# Fitting a Minibinder to Ferrous Iron Transport Protein A

A protein surface that mixes oily side chains, charged groups and exposed backbone poses a chemical problem: a partner must shield the nonpolar parts from water without leaving polar groups buried and unpaired. The surface considered here belongs to ferrous iron transport protein A from Bacillota, and the partner is an 89-residue minibinder.

Target sequence: MPLSHTKKGQTVVLKEISWGKELKRKLNNLGLTDGVKLEIVKHSKLGPWIIEVRGARLALGRGIIDKIEVELA

Starting binder: MKLKEILEILKELAGKSVSFEFIPKKNYLLVVIKIKDEDEPIYYVDPFPIKKEFFEELKEFAKKNSGEKIYKADEFREKFKEFVEKLNQ

Predicted structure:
Amino acid sequence: MPLSHTKKGQTVVLKEISWGKELKRKLNNLGLTDGVKLEIVKHSKLGPWIIEVRGARLALGRGIIDKIEVELA
Amino acid sequence: MKLKEILEILKELAGKSVSFEFIPKKNYLLVVIKIKDEDEPIYYVDPFPIKKEFFEELKEFAKKNSGEKIYKADEFREKFKEFVEKLNQ
């Protein structure tokens, strides 16, 4: 399911990033690699999607989260 | 997603120190904001569609504003507002 369909407190596993190679590479360098576990920390309709990955927090803009495919852990 | 939405993000970050990485591509600008808030920085990441006729201008903007330089978010907001108005975005 798209990351945008997740709820606060869920833990998910990254399956796919459906962006171009350079955006995918940047996200990989920030810790969003295949199979990584993500916790949904916070999201709002107006603000960024805040997740926890590899012990650090990452704020993902609303333009990005529909093309990040995850699975419930 | 319109580039002017960054103005709202920077408004919410008022009083915080930030740095930027702007990565221009022919069809979009990738914006990374490193937010200095706590023991570890928080990174904001978003792509913004941009017309390819602005690519050279975006390269100059990115070169000038990307890197280790630290801004107050509200100060950069005013600079960015002028840039967005220039691009009619």
């Amino acid at each position: 399911m798209p990351l945008s369909h997740t709820k606060k407190g869920q833990t998910v596993v990254l399956k796919e990033i459906s962006w171009g190679k350079e955006l995918k590479r940047k996200l990989n360098n920030l810790g969003l690699t295949d199979g990584v576990k993500l916790e949904i920390v916070k999201h709002s309709k107006l603000g960024p999607w805040i997740i926890e990955v590899r012990g650090a927090r990452l704020a993902l803009g609303r333009g990005i989260i529909d093309k990040i495919e995850v699975e419930l852990a | 997603m319109k580039l002017k939405e960054i103005l709202e993000i920077l408004k919410e970050l008022a009083g915080k120190s930030v740095s930027f990485e702007f990565i221009p591509k022919k069809n979009y600008l990738l914006v990374v904001i490193k937010i200095k808030d706590e023991d570890e920085p928080i990174y904001y990441v978003d792509p913004f569609p941009i017309k390819k006729e602005f690519f050279e201008e975006l390269k100059e903007f990115a070169k000038k504003n990307s890197g280790e330089k630290i801004y107050k978010a509200d100060e950069f907001r005013e600079k960015f507002k002028e840039f967005v108005e220039k691009l009619n975005q």

All structures and binding effects are computed predictions, with no experimental measurement behind them. Each variant is built from, and compared with, the best design so far, called the working design.

## 1. Y43E+D46E

Y43E+D46E scores below the starting design. In the binder's third strand, an aromatic ring gives way to a carboxylate, and an existing acid grows by one methylene group. Neither design has a reliable placement on the target, so contacts cannot explain the difference.

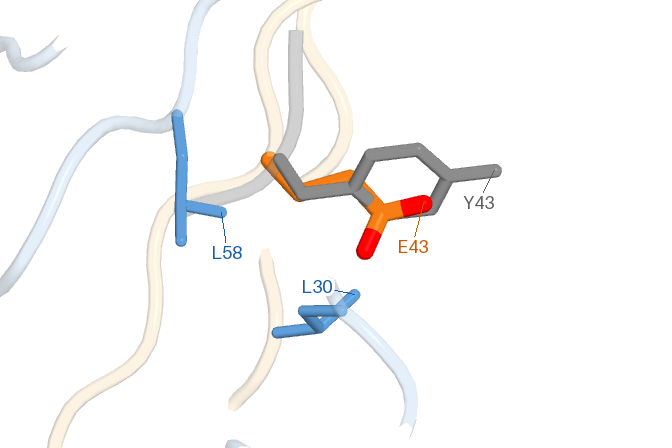
Y43E is shown with target Leu30 and Leu58, with the old side chain in gray, the new one in orange and target residues in blue. Throughout, dashed lines are the polar contacts of just the one model drawn; the text counts only contacts that most of the models share.

## 2. E40F+D46Y

The calculation disfavors E40F+D46Y. Two binder acids, one in a loop and one in the third strand, become aromatic. Such rings offer broad surfaces for burial, but adding them does not produce a well-defined complex here.

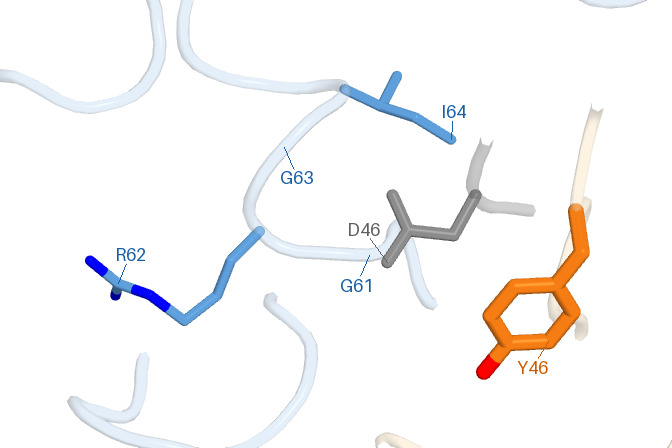
D46Y is shown with target Gly61, Arg62, Gly63 and Ile64.

## 3. E40S+V45D

E40S+V45D ranks lower than the starting design. The binder's loop loses a charge while its third strand gains one. Aspartate is less suited to a strand than valine and is costly to bury, which may matter, although the binding geometry remains uncertain.

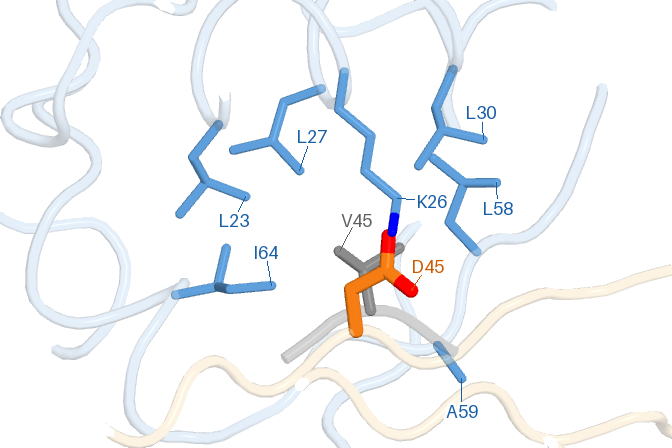
V45D appears with target residues including Leu27, Ala59 and Ile64.

## 4. E21L+Y44M

E21L+Y44M is predicted to be damaging. The binder's first strand exchanges an acid for a hydrocarbon, and its third exchanges a flat ring for a flexible thioether. Without a dependable model of the complex, neither replacement can be tied to a lost interaction.

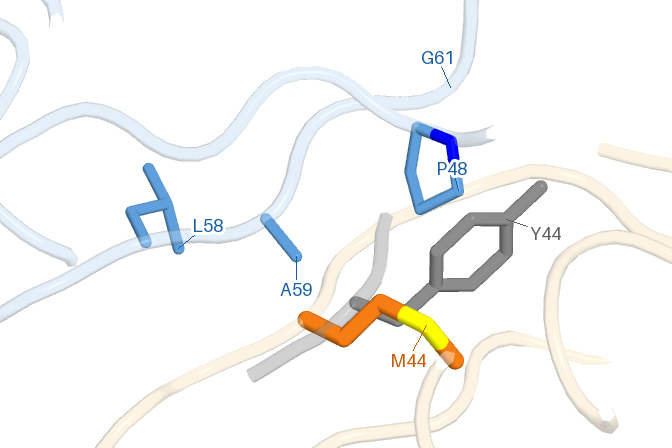
Y44M is drawn with target Pro48, Leu58, Ala59 and Gly61.

## 5. V32A+E38Y

With V32A+E38Y, the binder scores below the starting design. Alanine trims a side chain in its second strand, and tyrosine replaces a loop acid. Reduced strand stability is one possible cost, but there are no trustworthy contacts to interpret.

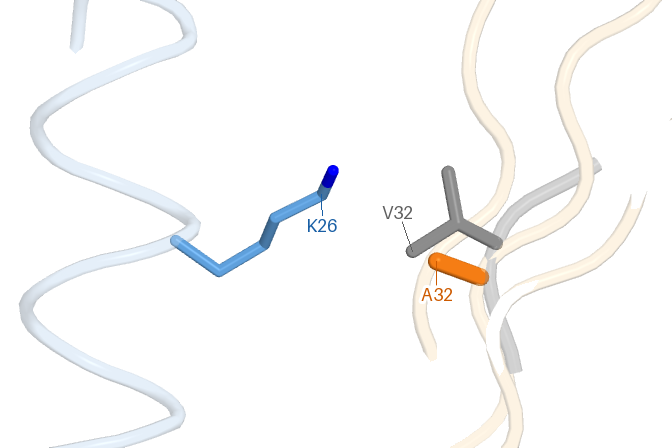
V32A is shown with target Lys26.

## 6. E21D+D46R

E21D+D46R is disfavored by the calculation. One replacement shortens an acid in the binder's first strand, and the other reverses a charge in its third. Both alter which partners a side chain could reach or attract, though the binder's position is too uncertain to identify any.

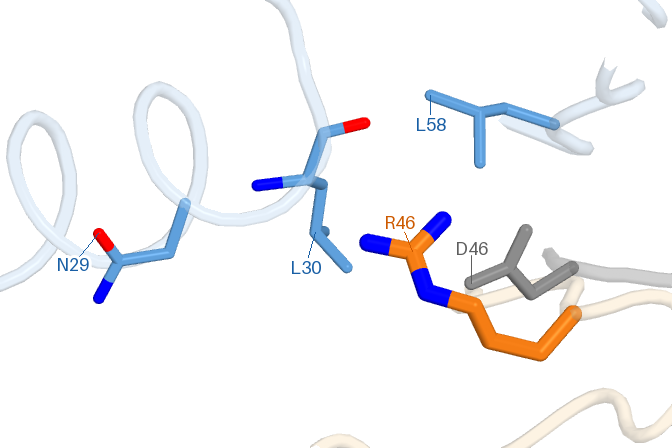
D46R appears with target Asn29, Leu30 and Leu58, with the old binder superimposed on the new pose.

## 7. I42E+D46Y

The I42E+D46Y variant ranks lower. It effectively moves a negative charge along the binder's third strand, and the docking remains unresolved. Tyrosine at position 46 has now appeared in two disfavored variants, but each has a second replacement that could be responsible.

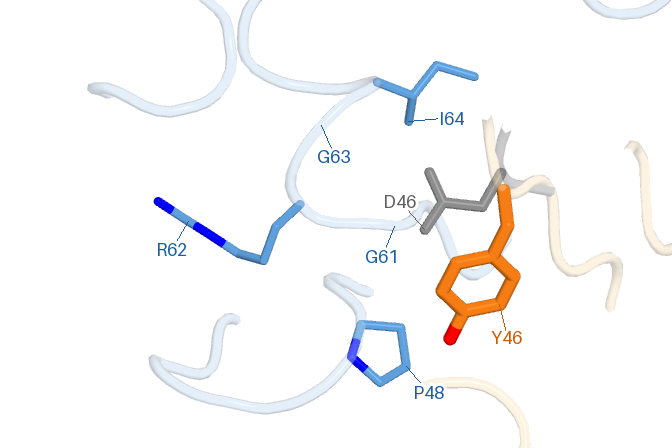
D46Y is drawn with target Pro48 and Gly61 through Ile64.

## 8. Y43K+V45A

Y43K+V45A scores below the starting design. The binder's third strand loses an aromatic ring and a branched side chain, and no convincing complex emerges. Variants with either charge at position 43 have now fared poorly, which tentatively suggests a preference for an uncharged residue.

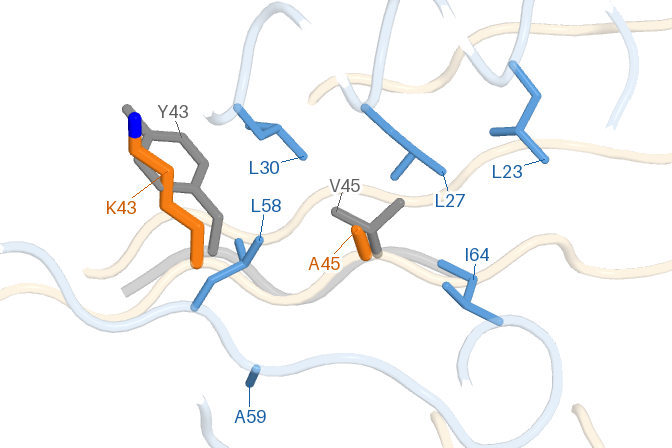
V45A and Y43K appear with target residues including Leu27, Leu30, Leu58 and Ile64.

## 9. K25E+Y44R

The calculation predicts K25E+Y44R to be damaging. A charge reverses in the binder's first strand, and arginine replaces a ring in its third. The orientation on the target is again undetermined, leaving the cause open.

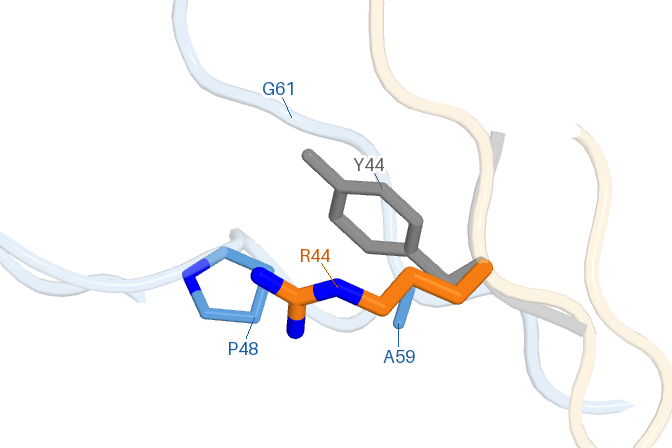
Y44R is shown with target Pro48, Ala59 and Gly61.

## 10. L30A+P41A

L30A+P41A is predicted to be tolerated, ranking about level with the starting design. Alanine shortens a side chain in the binder's second strand and replaces a rigid loop proline. A tie between two poorly placed binders says little about either position. The starting sequence remains the working design.

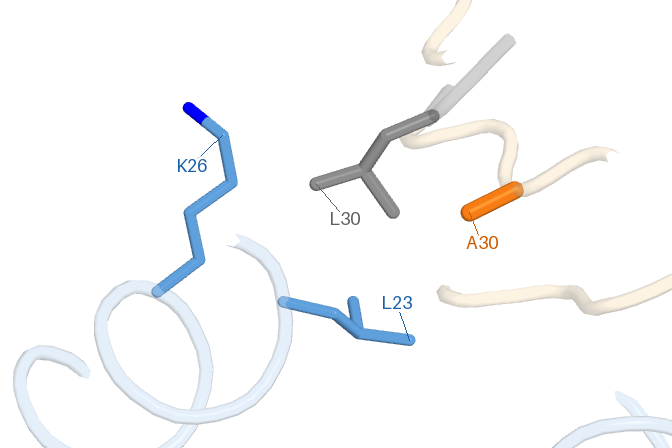
L30A is drawn with target Leu23 and Lys26.

## 11. E40P+V84I

E40P+V84I is predicted to be advantageous and becomes the working design. The binder now adopts a credible position, with its third strand hydrogen bonded, backbone to backbone, to target Arg57, Ala59 and Gly61.

The new side chains contribute little direct contact. Binder Pro40, in a loop, only grazes target Gly55 and Ala56, while Ile84, in the binder's third helix, has no persistent partner on the target. Proline restricts backbone rotation and may help present the adjoining strand in a way that phenylalanine and serine would not. Alternatively, isoleucine may improve internal packing. This variant cannot separate the two effects.

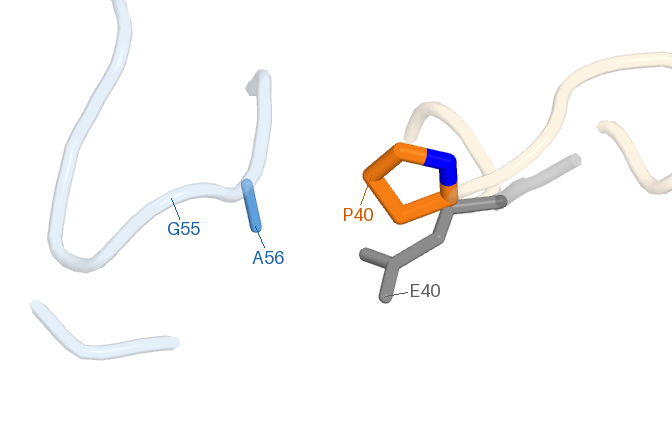
E40P is shown with target Gly55 and Ala56.

## 12. L30W+D46I

L30W+D46I scores far below the working design. Before the change, binder Leu30 rests against target Leu23 and Lys26, while binder Asp46 lies against target Gly61 and hydrogen bonds to the backbone of Gly63. Afterward, the complex is no longer well defined. Tryptophan may be too bulky beside the target helix, and the isoleucine side chain cannot form a hydrogen bond, so either could account for the loss.

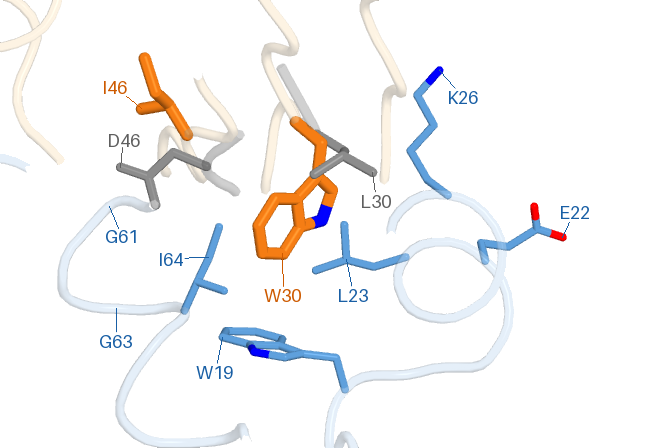
L30W and D46I appear with target residues including Leu23, Lys26, Gly61 and Gly63.

## 13. Y44H+V45T

The calculation strongly disfavors Y44H+V45T. In the working design, binder Tyr44 covers target Pro48, Ala59 and Gly61. Binder Val45 nestles against target Leu27 and Ile64 while its backbone pairs with Ala59 and Gly61.

The variant loses this reliable placement. Threonine resembles valine in shape but would bring a hydroxyl into nonpolar surroundings, and histidine offers a smaller, more polar ring than tyrosine. Poorer hydrophobic packing around the paired strands is a plausible explanation.

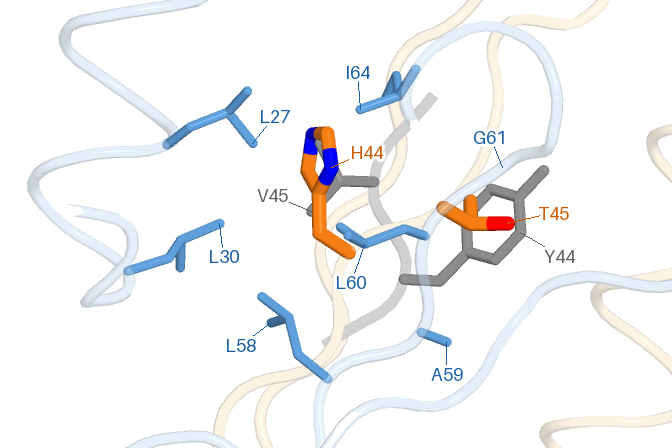
V45T and Y44H are drawn with target residues including Leu27, Ala59, Gly61 and Ile64.

## 14. P47M+K51P

P47M+K51P ranks far higher, and both replacements join the working design. In the binder's third strand, Pro47 contacts target Trp19, Gly63 and Ile64, whereas Met47 keeps Trp19 and reaches Lys67 instead. Binder position 51, in a loop, makes no lasting target contact as either lysine or proline.

Methionine's flexible, polarizable side chain may fit well between the tryptophan ring and the hydrocarbon portion of lysine, while Pro51 may stiffen its loop. Neither can be credited alone. Elsewhere, binder Leu30 gains contact with target Glu22. The large gain comes despite two apparent costs: binder Tyr43 loses its backbone hydrogen bond to target Arg57, and binder Lys2 approaches the likewise positive target Arg62.

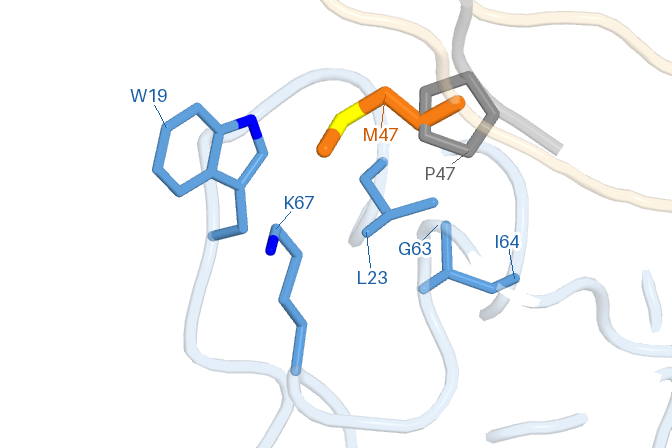
P47M is shown with target Trp19, Leu23, Gly63, Ile64 and Lys67.

## 15. Y28F+D46L

Y28F+D46L is predicted to be severely damaging. In the binder's second strand, Tyr28 only brushes target Trp19 and Glu22, and Phe28 keeps no consistent contact. Binder Leu46 meets target Pro48, giving up aspartate's contact with Gly61 and its hydrogen bond to Gly63.

The surrounding interface also shifts. Binder Tyr44 and Leu30 lose target Gly61 and Glu22, respectively, while binder Ile23 and Met47 gain target Lys26 and Ile64. Binder Lys2 moves away from target Arg62. A reasonable inference, consistent with every replacement tried at position 46, is that new packing cannot make up for aspartate's precisely placed polar contact.

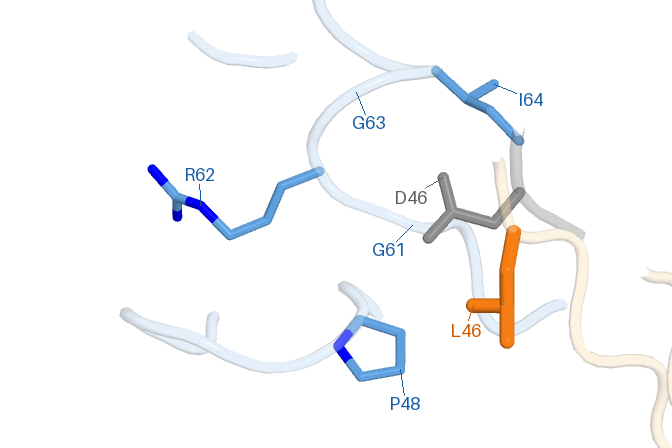
D46L appears with target Pro48 and Gly61 through Ile64.

## 16. I23H+Y28F

I23H+Y28F scores below the working design. Ile23, in the binder's first strand, sits against target Glu22, which histidine only skims. Binder Phe28 now leans on target Trp19 more fully than tyrosine does, and binder Lys2 is no longer near target Arg62. The loss of packing at position 23 may outweigh these apparent gains, although a cost from Y28F cannot be excluded.

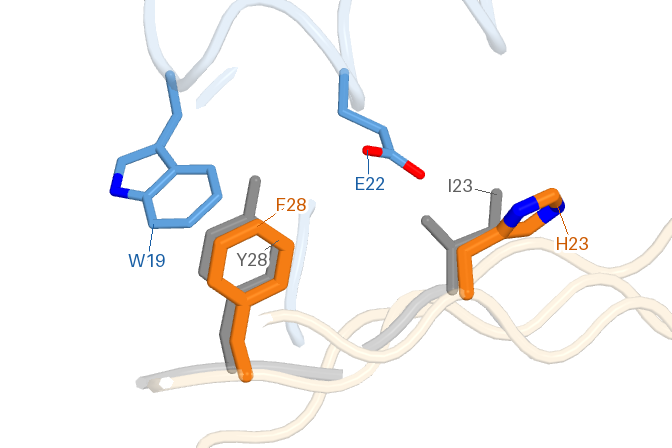
I23H and Y28F are shown with target Trp19 and Glu22.

## 17. V45I+M47Y

V45I+M47Y ranks far lower than the working design. Binder Ile45 retains the backbone hydrogen bonds to target Ala59 and Gly61 and the contacts with Leu27 and Leu60, but trades Ile64 for Leu23 and Lys26. Binder Tyr47 keeps target Trp19 and loses Lys67. Binder Lys2 again parts from target Arg62, without rescuing the variant.

Intact strand pairing thus appears insufficient. The extra carbon at position 45 may crowd the target helix, or the rigid ring at 47 may fail to follow a surface that methionine can.

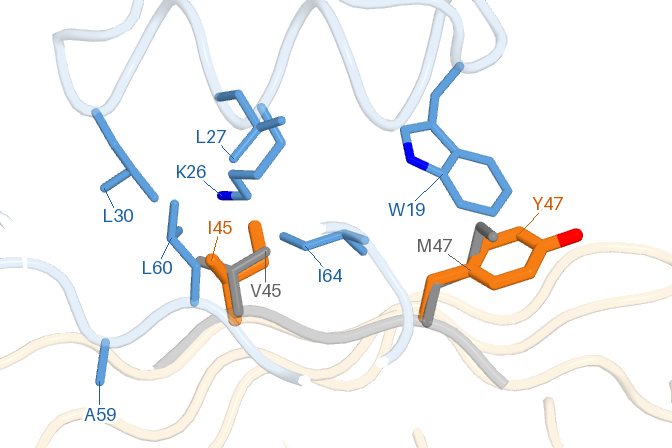
V45I and M47Y appear with target residues including Trp19, Lys26, Leu27, Leu60 and Ile64.

## The resulting design and the target's preferences

The best design overall is variant 14, which carries E40P+P47M+K51P+V84I and scores far above the start, with a well-defined predicted interface.

Final binder: MKLKEILEILKELAGKSVSFEFIPKKNYLLVVIKIKDEDPPIYYVDMFPIPKEFFEELKEFAKKNSGEKIYKADEFREKFKEFIEKLNQ

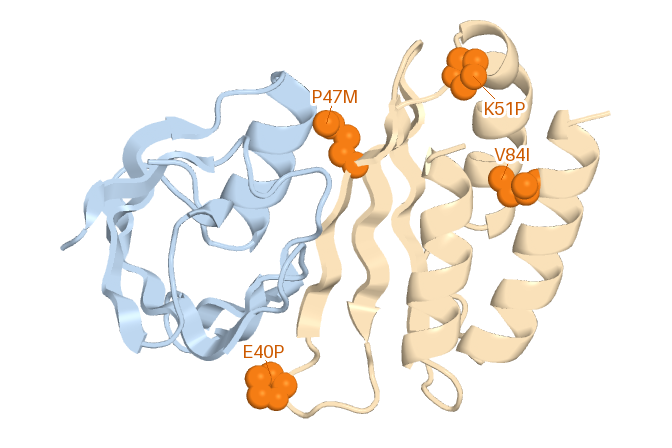
The final complex shows the target in pale blue and the binder in pale orange, with side chains that differ from the start as orange spheres.

The predictions favor a binder strand that pairs with the target backbone at Ala59 and Gly61, with binder positions 43 to 47 carrying the interface. Aromatic rings suit position 43, against target Leu30 and Leu58, and position 44, over target Pro48. A compact, nonpolar valine suits position 45, among target Leu27, Leu60 and Ile64. At 46 the preference is for aspartate, a short hydrogen bond acceptor for the target's Gly63 backbone, and at 47 for a flexible methionine spanning target Trp19 and Lys67.

The neighboring strands engage the target helix. Binder Ile23, Leu30 and Val32 supply aliphatic packing, while binder Glu21 and Lys25 form modelled salt bridges with target Lys26 and Glu22, respectively. Both favored variants also introduce a loop proline, hinting that rigidity beside the binding strand helps.

Because the replacements come in pairs, these individual preferences remain inferences. Taken together, the predictions argue against charges at binder positions 43 to 45, a change in size or polarity at 45, removal of Asp46, and disruption of the complementary charges facing the target helix.